The target is chloramphenicol acetyltransferase from Vibrio anguillarum, an enzyme that inactivates the antibiotic chloramphenicol. The site considered here spans several strands and the helices and loops beside them, and the binder is an 89-residue minibinder. All structures and effects described below are predicted, and none rests on a measurement.

Target sequence: MEFRLVDLKTWKRKEYFTHYFESVPCTYSMTVKLDITTIKTGKAKLYPALLYAVSTVVNRHEEFRMTVDDEGQIGIFSEMMPCYTIFQKDTEMFSNIWTEYIGDYTEFCKQYEKDMQQYGENKGMMAKPNPPVNTFPVSMIPWTTFEGFNLNLQKGYGYLLPIFTFGRYYEENGKYWIPLSIQVHHAVCDGFHTCRFINELQDVIQSLQNHGGDEE

Starting binder sequence: MLTRRQLRRLMRRLRRQRDVFEGDDARAFRRYWRRFLRLDDGGSDDDDAWEALAEAAQRLARRNGLAFLIRLSSMDDDNVSLFFKAMVA

Predicted starting complex, target first:
């Protein structure tokens, strides 16, 4: 994993970044429903499939991997990995695990299961300690569905990485749907980028039918 | 208005980005950096000198597309703290 610095003298997005980071600080969220019928009717487990699909599209597009480091330099991670919530039923608290991104779906799911087996019962905010800097947050709140979700983060205008929240899936008209909220910083993501992400995410999800459980 | 702590952060961040400055702006940055070192090294209590430096540094940052560093330098939170605030369940 590398952190590639943006060349501020030649950066085509510099004007838009400055506008939405400094002049008009702006984050926004978009809530959509995703067709997960392919996952639900196959043998694939839902959460690792969603984590893989989100991470795959994040790793296709630089606008979802941009941050400012501790030294004030704008850069792009060459690869990102998910840091995701798990629920501890005995304490009714959540913990976070991070799983290395692996481009092969089956291998990613194996790593996910390994991390869940090793860390899944560890309490505290970080069940798996020492998250790498190239992580992005994914939350699962499976106790109700929603049609809108956003976070009002104190000083969140300094956070450039995307934030993903999934809700409870549901069945409607012969299909399975899950709500997803994606929250982004407008300094790095315009509506086009976010919509492209969502459309590609849906495509990746639908492609998993050929790889999940079928190969067992 | 930046505090002295915030201005120290801004000056260090501007120095790391100093290759952005060209011509007169590069010379201006070198003058401001020398002034910063004199004020900071001596622990100066000269509020007017610190304020003048803060205004000059901020103007230099804005005209060179580095205004975002002013905002970052005024923040209390880092990416790790903001990351944890983003997690829900």
């Amino acid at each position: 994993m590398e952190f590639r610095l943006v060349d501020l003298k030649t950066w085509k997005r510099k004007e838009y970044f400055t506008h939405y980071f400094e002049s008009v600080p702006c984050t926004y969220s978009m809530t959509v429903k995703l067709d997960i019928t392919t996952i639900k009717t196959g043998k694939a487990k839902l959460y690792p499939a969603l984590l893989y699909a989100v991470s795959t599209v994040v790793n296709r597009h630089e606008e979802f991997r941009m941050t400012v480091d501790d030294e004030g330099q704008i850069g792009i991670f060459s690869e990102m990995m998910p840091c995701y919530t798990i629920f501890q039923k005995d304490t009714e608290m959540f913990s976070n695990i991070w799983t290395e991104y692996i481009g092969d779906y089956t291998e990613f799911c194996k790593q996910y299961e390994k991390d869940m087996q090793q860390y899944g019962e560890n309490k505290g905010m970080m069940a798996k300690p020492n998250p790498p800097v190239n992580t992005f947050p994914v939350s699962m709140i499976p106790w109700t569905t929603f049609e809108g979700f956003n976070l009002n983060l104190q000083k969140g205008y300094g956070y450039l990485l995307p934030i993903f929240t999934f809700g409870r899936y549901y069945e409607e008209n012969g299909k399975y749907w899950i709500p997803l909220s994606i929250q982004v910083h407008h300094a790095v993501c315009d509506g086009f980028h976010t919509c492209r992400f969502i459309n590609e995410l849906q495509d990746v999800i639908q492609s998993l039918q050929n790889h999940g459980g079928d190969e067992e | 208005m930046l505090t002295r702590r915030q201005l120290r952060r801004l000056m260090r961040r501007l120095r790391r980005q100093r290759d952005v400055f060209e011509g007169d702006d590069a010379r201006a940055f070198r003058r401001y950096w020398r002034r910063f070192l004199r004020l900071d090294d001596g622990g100066s209590d000269d509020d007017d000198a610190w304020e003048a430096l803060a205004e000059a540094a901020q103007r230099l940052a804005r005209r060179n597309g580095l205004a975002f560093l002013i905002r970052l330098s005024s923040m209390d939170d880092d990416n790790v703290s903001l990351f944890f605030k983003a997690m829900v369940a």

Substitutions always refer to the binder. Each round is compared with the baseline, the best design up to that point.

## Round 1: Q17S, D76Y and F83V

Q17S lies in helix 1, D76Y in a loop and F83V in helix 5. The starting design cannot be placed reliably on the target, so the original residues have no assignable contacts. In the predictions, the combination appears neutral for binding. The variant is just as poorly placed, and the start remains the baseline.

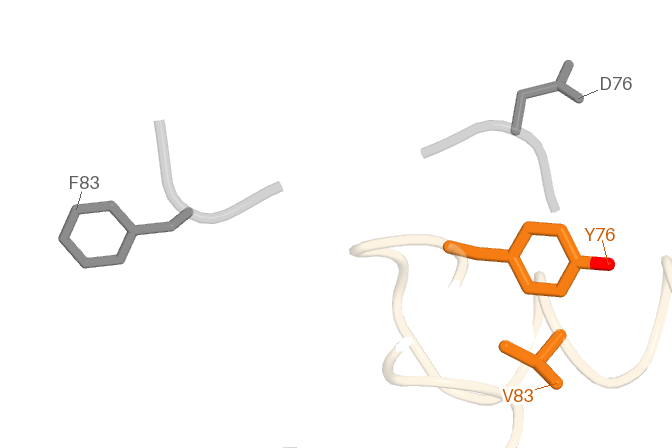
F83V and D76Y, with the old binder overlaid on the new pose, old side chains gray and new ones orange; target residues, blue elsewhere, are too distant to be drawn. Each close-up shows one of several predicted models, with close polar atoms joined by dashes; the text goes by what most predictions agree on, which may be fewer bonds.

## Round 2: F83M

F83M replaces a helix 5 phenylalanine whose contacts are undefined. The variant looks like a better predicted binder and becomes the baseline. It adopts a credible pose in which M83 lies against target C83, T135, F136, P137 and Y159. A flexible, unbranched side chain probably fits this largely nonpolar patch better than a rigid ring.

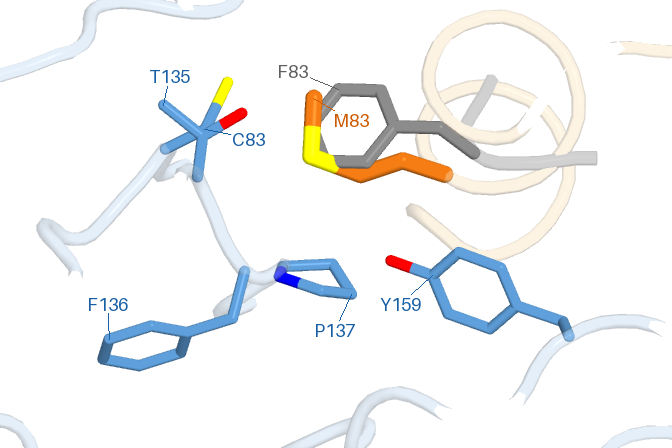
F83M with target C83, T135, F136, P137 and Y159.

## Round 3: F68L, M83H and A86L

F68L changes a helix 4 residue that touches target F17, F21 and I74. In helix 5, M83H changes the methionine on the target's P137 patch, and A86L an alanine against target L153 and I163. The expectation is that together they weaken binding, and none is kept. The pose becomes unreliable. Lost aromatic surface at 68, polarity at 83 or crowding at 86 could each be responsible.

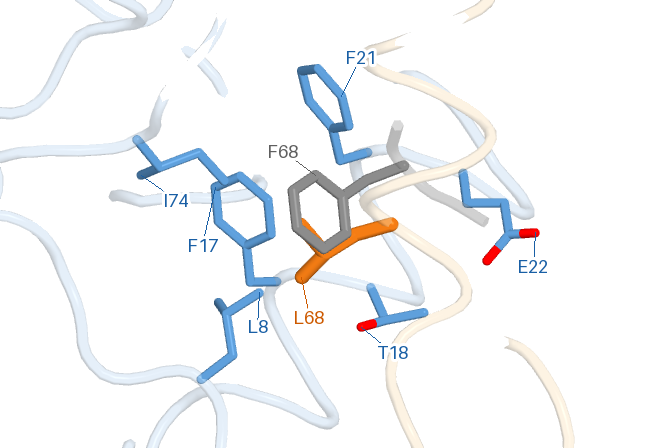
F68L with target L8, F17, T18, F21, E22 and I74.

## Round 4: R16Y and M83I

R16Y replaces a helix 1 arginine that touches target Q73 and forms a salt bridge with target E71, while M83I alters the residue on the P137 patch. Against the baseline, the variant ranks lower for predicted binding and is dropped. It has no dependable placement. Either the missing charge or the branching at 83 may be the cause.

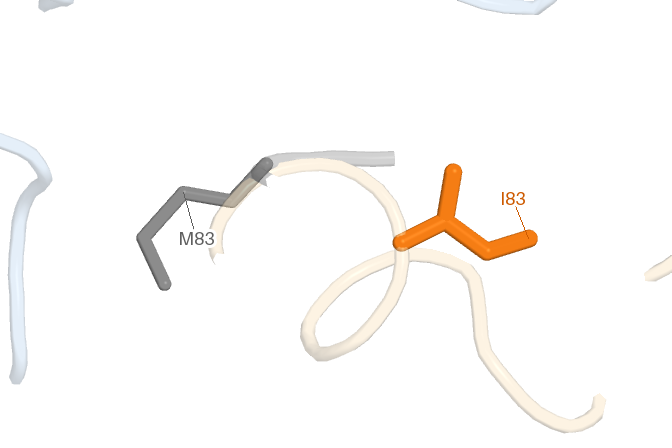
M83I, with the old binder overlaid on the new pose and no target residue near enough to be drawn.

## Round 5: V88I

V88I enlarges a loop residue that contacts target F149 and makes a backbone hydrogen bond to target S139. Predicted affinity holds about steady, so valine stays. I88 keeps both interactions and reaches target I141. Elsewhere, binder R16 gains a hydrogen bond to the backbone of target E71, while binder F84 leaves target N96. These small changes may offset one another.

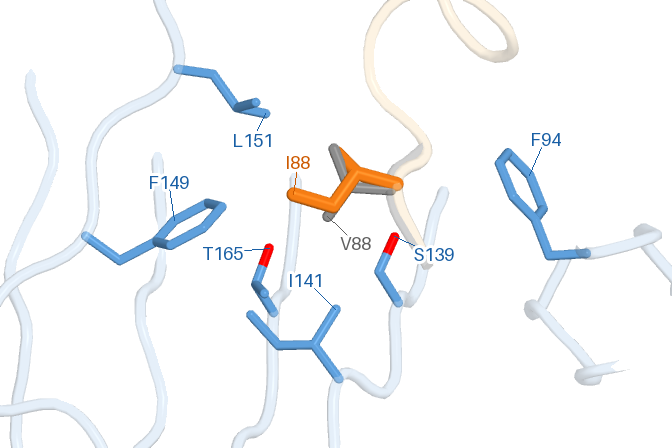
V88I with target F94, S139, I141, F149, L151 and T165.

## Round 6: R16K

R16K exchanges the arginine beside target E71 and Q73 for another positive residue. By computation, it appears to boost binding and is carried forward. K16 retains the E71 salt bridge but loses the Q73 contact. Positive charge plausibly suits this acidic neighbor, though the contacts do not explain lysine's advantage.

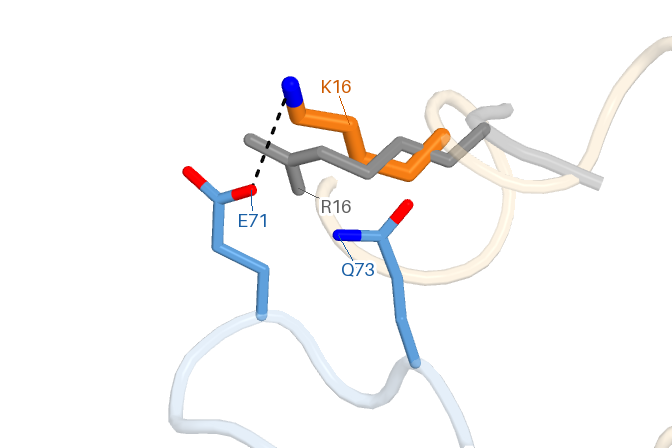
R16K with target E71 and Q73.

## Round 7: L69Y

L69Y replaces a helix 4 leucine that rests on target G72. The variant looks like a worse predicted binder than the baseline, and leucine is retained. No trustworthy pose remains. Glycine allows close approach to the target backbone, which may leave too little room for a tyrosine ring.

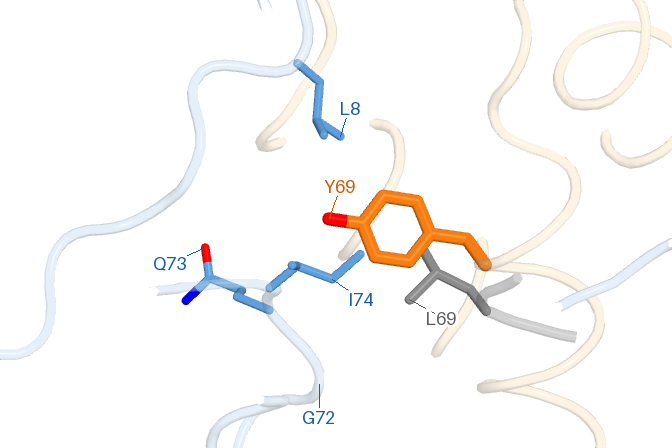
L69Y with target L8, G72, Q73 and I74.

## Round 8: M87L

M87L alters a loop methionine in contact with target C83, Y84, T85, N96 and P137. The substitution is expected to weaken binding and is discarded. The binder's placement becomes uncertain. Because leucine is also hydrophobic, methionine's reach and flexibility probably matter on this strand surface.

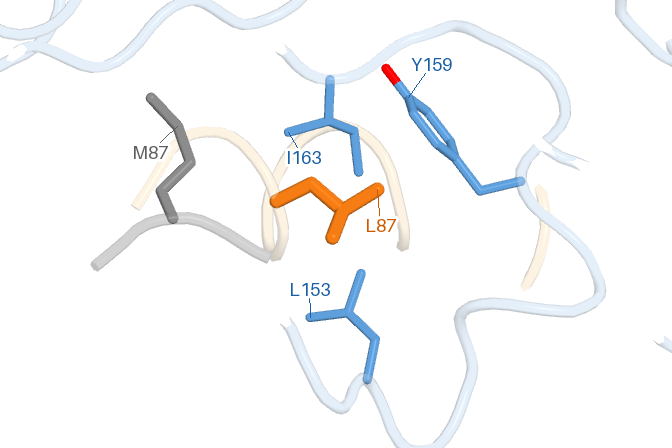
M87L, with the old binder overlaid on the new pose, and target L153, Y159 and I163.

## Round 9: R13F, F68W and V80T

R13F replaces a helix 1 arginine that touches target E71 and G72 and hydrogen-bonds to the backbone of target D70. F68W enlarges the ring against target F17, F21, E22 and I74, and V80T alters a helix 5 residue that grazes target P131. Compared with the baseline, the variant ranks higher for predicted binding, and all three substitutions are kept.

F13 keeps the packing without the hydrogen bond, and T80 remains peripheral. W68 adds target L8 but loses a backbone hydrogen bond to target E22. Binder M75 gains target F21, while binder N79 loses a hydrogen bond to target V68 and binder F84 leaves target P131. Broader aromatic packing may help, but no substitution can be credited alone.

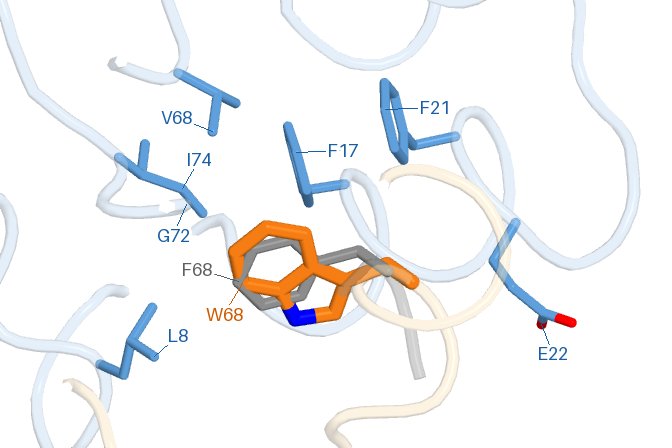
F68W with target L8, F17, F21, E22, V68, G72 and I74.

## Round 10: D19W

D19W replaces a helix 1 aspartate in marginal contact with target K9. Computed affinity is essentially unchanged, and the baseline stands. W19 makes a backbone hydrogen bond to K9, with which binder E22 now forms a salt bridge. Binder Q17 and V20 gain contacts with target G72 and L8, respectively, while binder L72 loses target V68. Extra contacts at this edge seem to bring little net benefit.

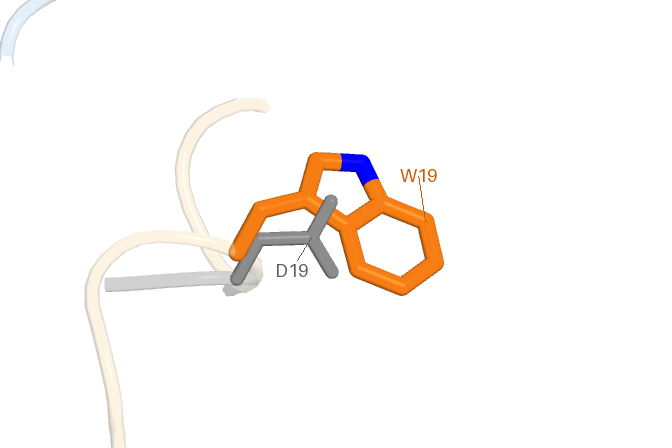
D19W, with no target residue near enough to be drawn.

## Round 11: T80V and V88I

T80V changes the threonine that skims target P131, and V88I the valine whose backbone bonds to target S139. In the modelling, the pair appears neutral for binding and is not adopted. V80 only brushes target P131 and P132. I88 keeps its hydrogen bond and contacts target F149, and binder M75 gains target Y157. These additions are probably too modest to matter.

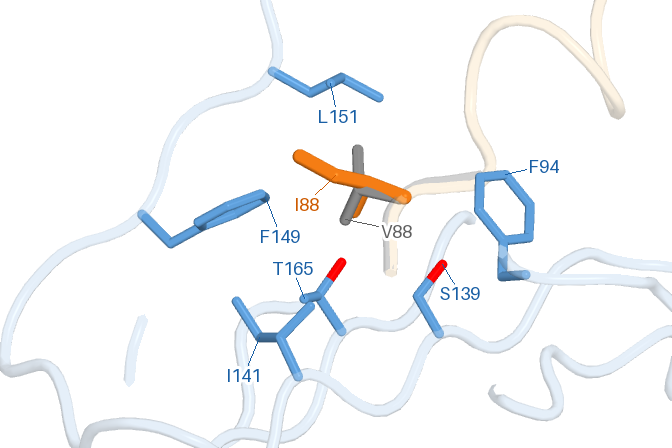
V88I with target F94, S139, I141, F149, L151 and T165.

## Round 12: M83V

M83V shortens the side chain lying against target C83, T135, F136, P137 and Y159. The variant looks like a poorer binder in the prediction, so methionine stays. V83 retains only a glancing contact with T135. Nearby contacts rearrange: binder D78 and N79 engage target K155, N79 loses its hydrogen bond to target T67, and binder F84 trades target M126 for C83. Valine is probably too short to fill the patch.

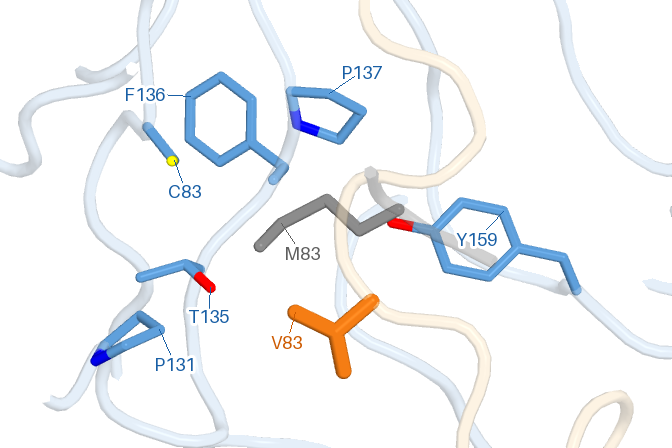
M83V with target C83, P131, T135, F136, P137 and Y159.

## Round 13: T80M

T80M lengthens the residue that only just reaches target P131. The expectation is that it strengthens binding slightly, and it joins the baseline. M80 makes fuller contact with P131, suggesting that it spans a gap left by both threonine and valine.

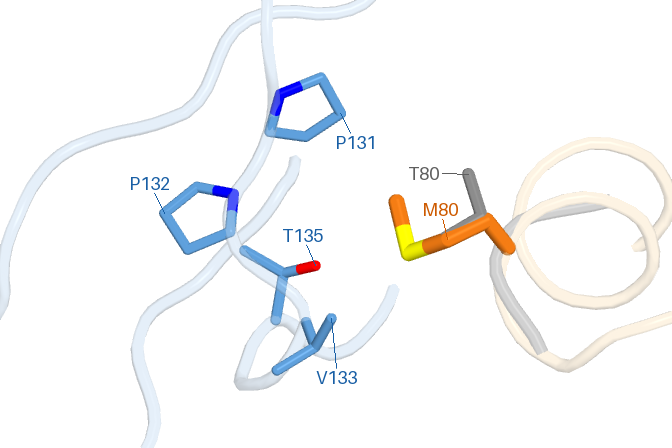
T80M with target P131, P132, V133 and T135.

## Round 14: K85R and V88I

K85R changes a helix 5 lysine against target L153, and V88I the valine at target S139 and F149. Benchmarked against the baseline, the variant ranks slightly higher for predicted binding, and both are kept. R85 retains L153, contacts target Q154 and hydrogen-bonds to its backbone, while I88 adds target I141. Binder D77 gains a salt bridge with target K155, and binder L82 and A86 meet target K155 and L153, respectively. The earlier neutrality of V88I hints at a role for arginine, but K85R is not tested alone.

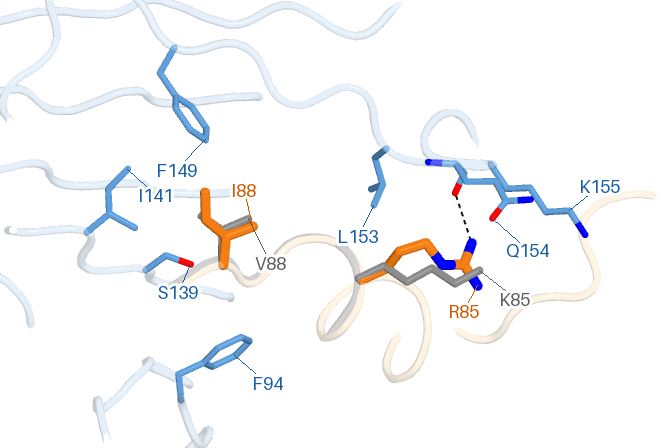
V88I and K85R with target F94, S139, I141, F149, L153, Q154 and K155.

## Final design and target preferences

The best design carries R13F, R16K, F68W, V80M, F83M, K85R and V88I. It ranks far above the start for predicted binding, and its interface is modelled with moderate confidence.

Final binder sequence: MLTRRQLRRLMRFLRKQRDVFEGDDARAFRRYWRRFLRLDDGGSDDDDAWEALAEAAQRLARRNGLAWLIRLSSMDDDNMSLMFRAMIA

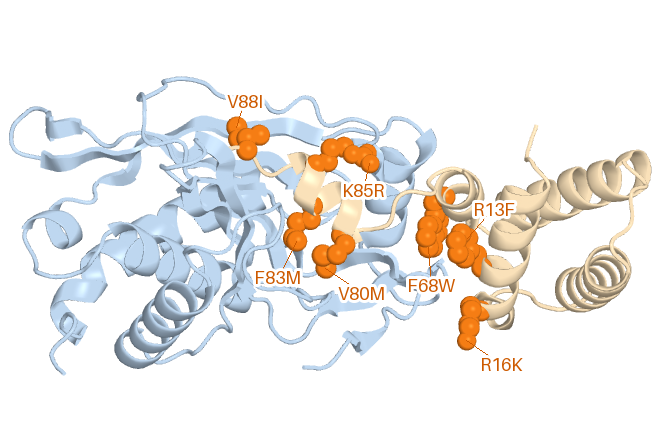
The final complex, with the target pale blue, the binder pale orange and side chains that differ from the start as orange spheres.

The predictions favor a mainly hydrophobic interface anchored by long, flexible side chains at binder positions 83 and 87, where methionines meet the target strands around C83 and P137. They also favor designs with an aromatic residue at 68 against target F17, F21 and I74, and lysine at 16 opposite target E71. Methionine at 80 adds a little, as does the pairing of arginine at 85 with isoleucine at 88.

The predictions disfavor phenylalanine or valine at 83, leucine at 87 and tyrosine at 69. Histidine or isoleucine at 83, leucine at 68 or 86, and tyrosine at 16 are also suspect, although each is assessed only alongside other substitutions.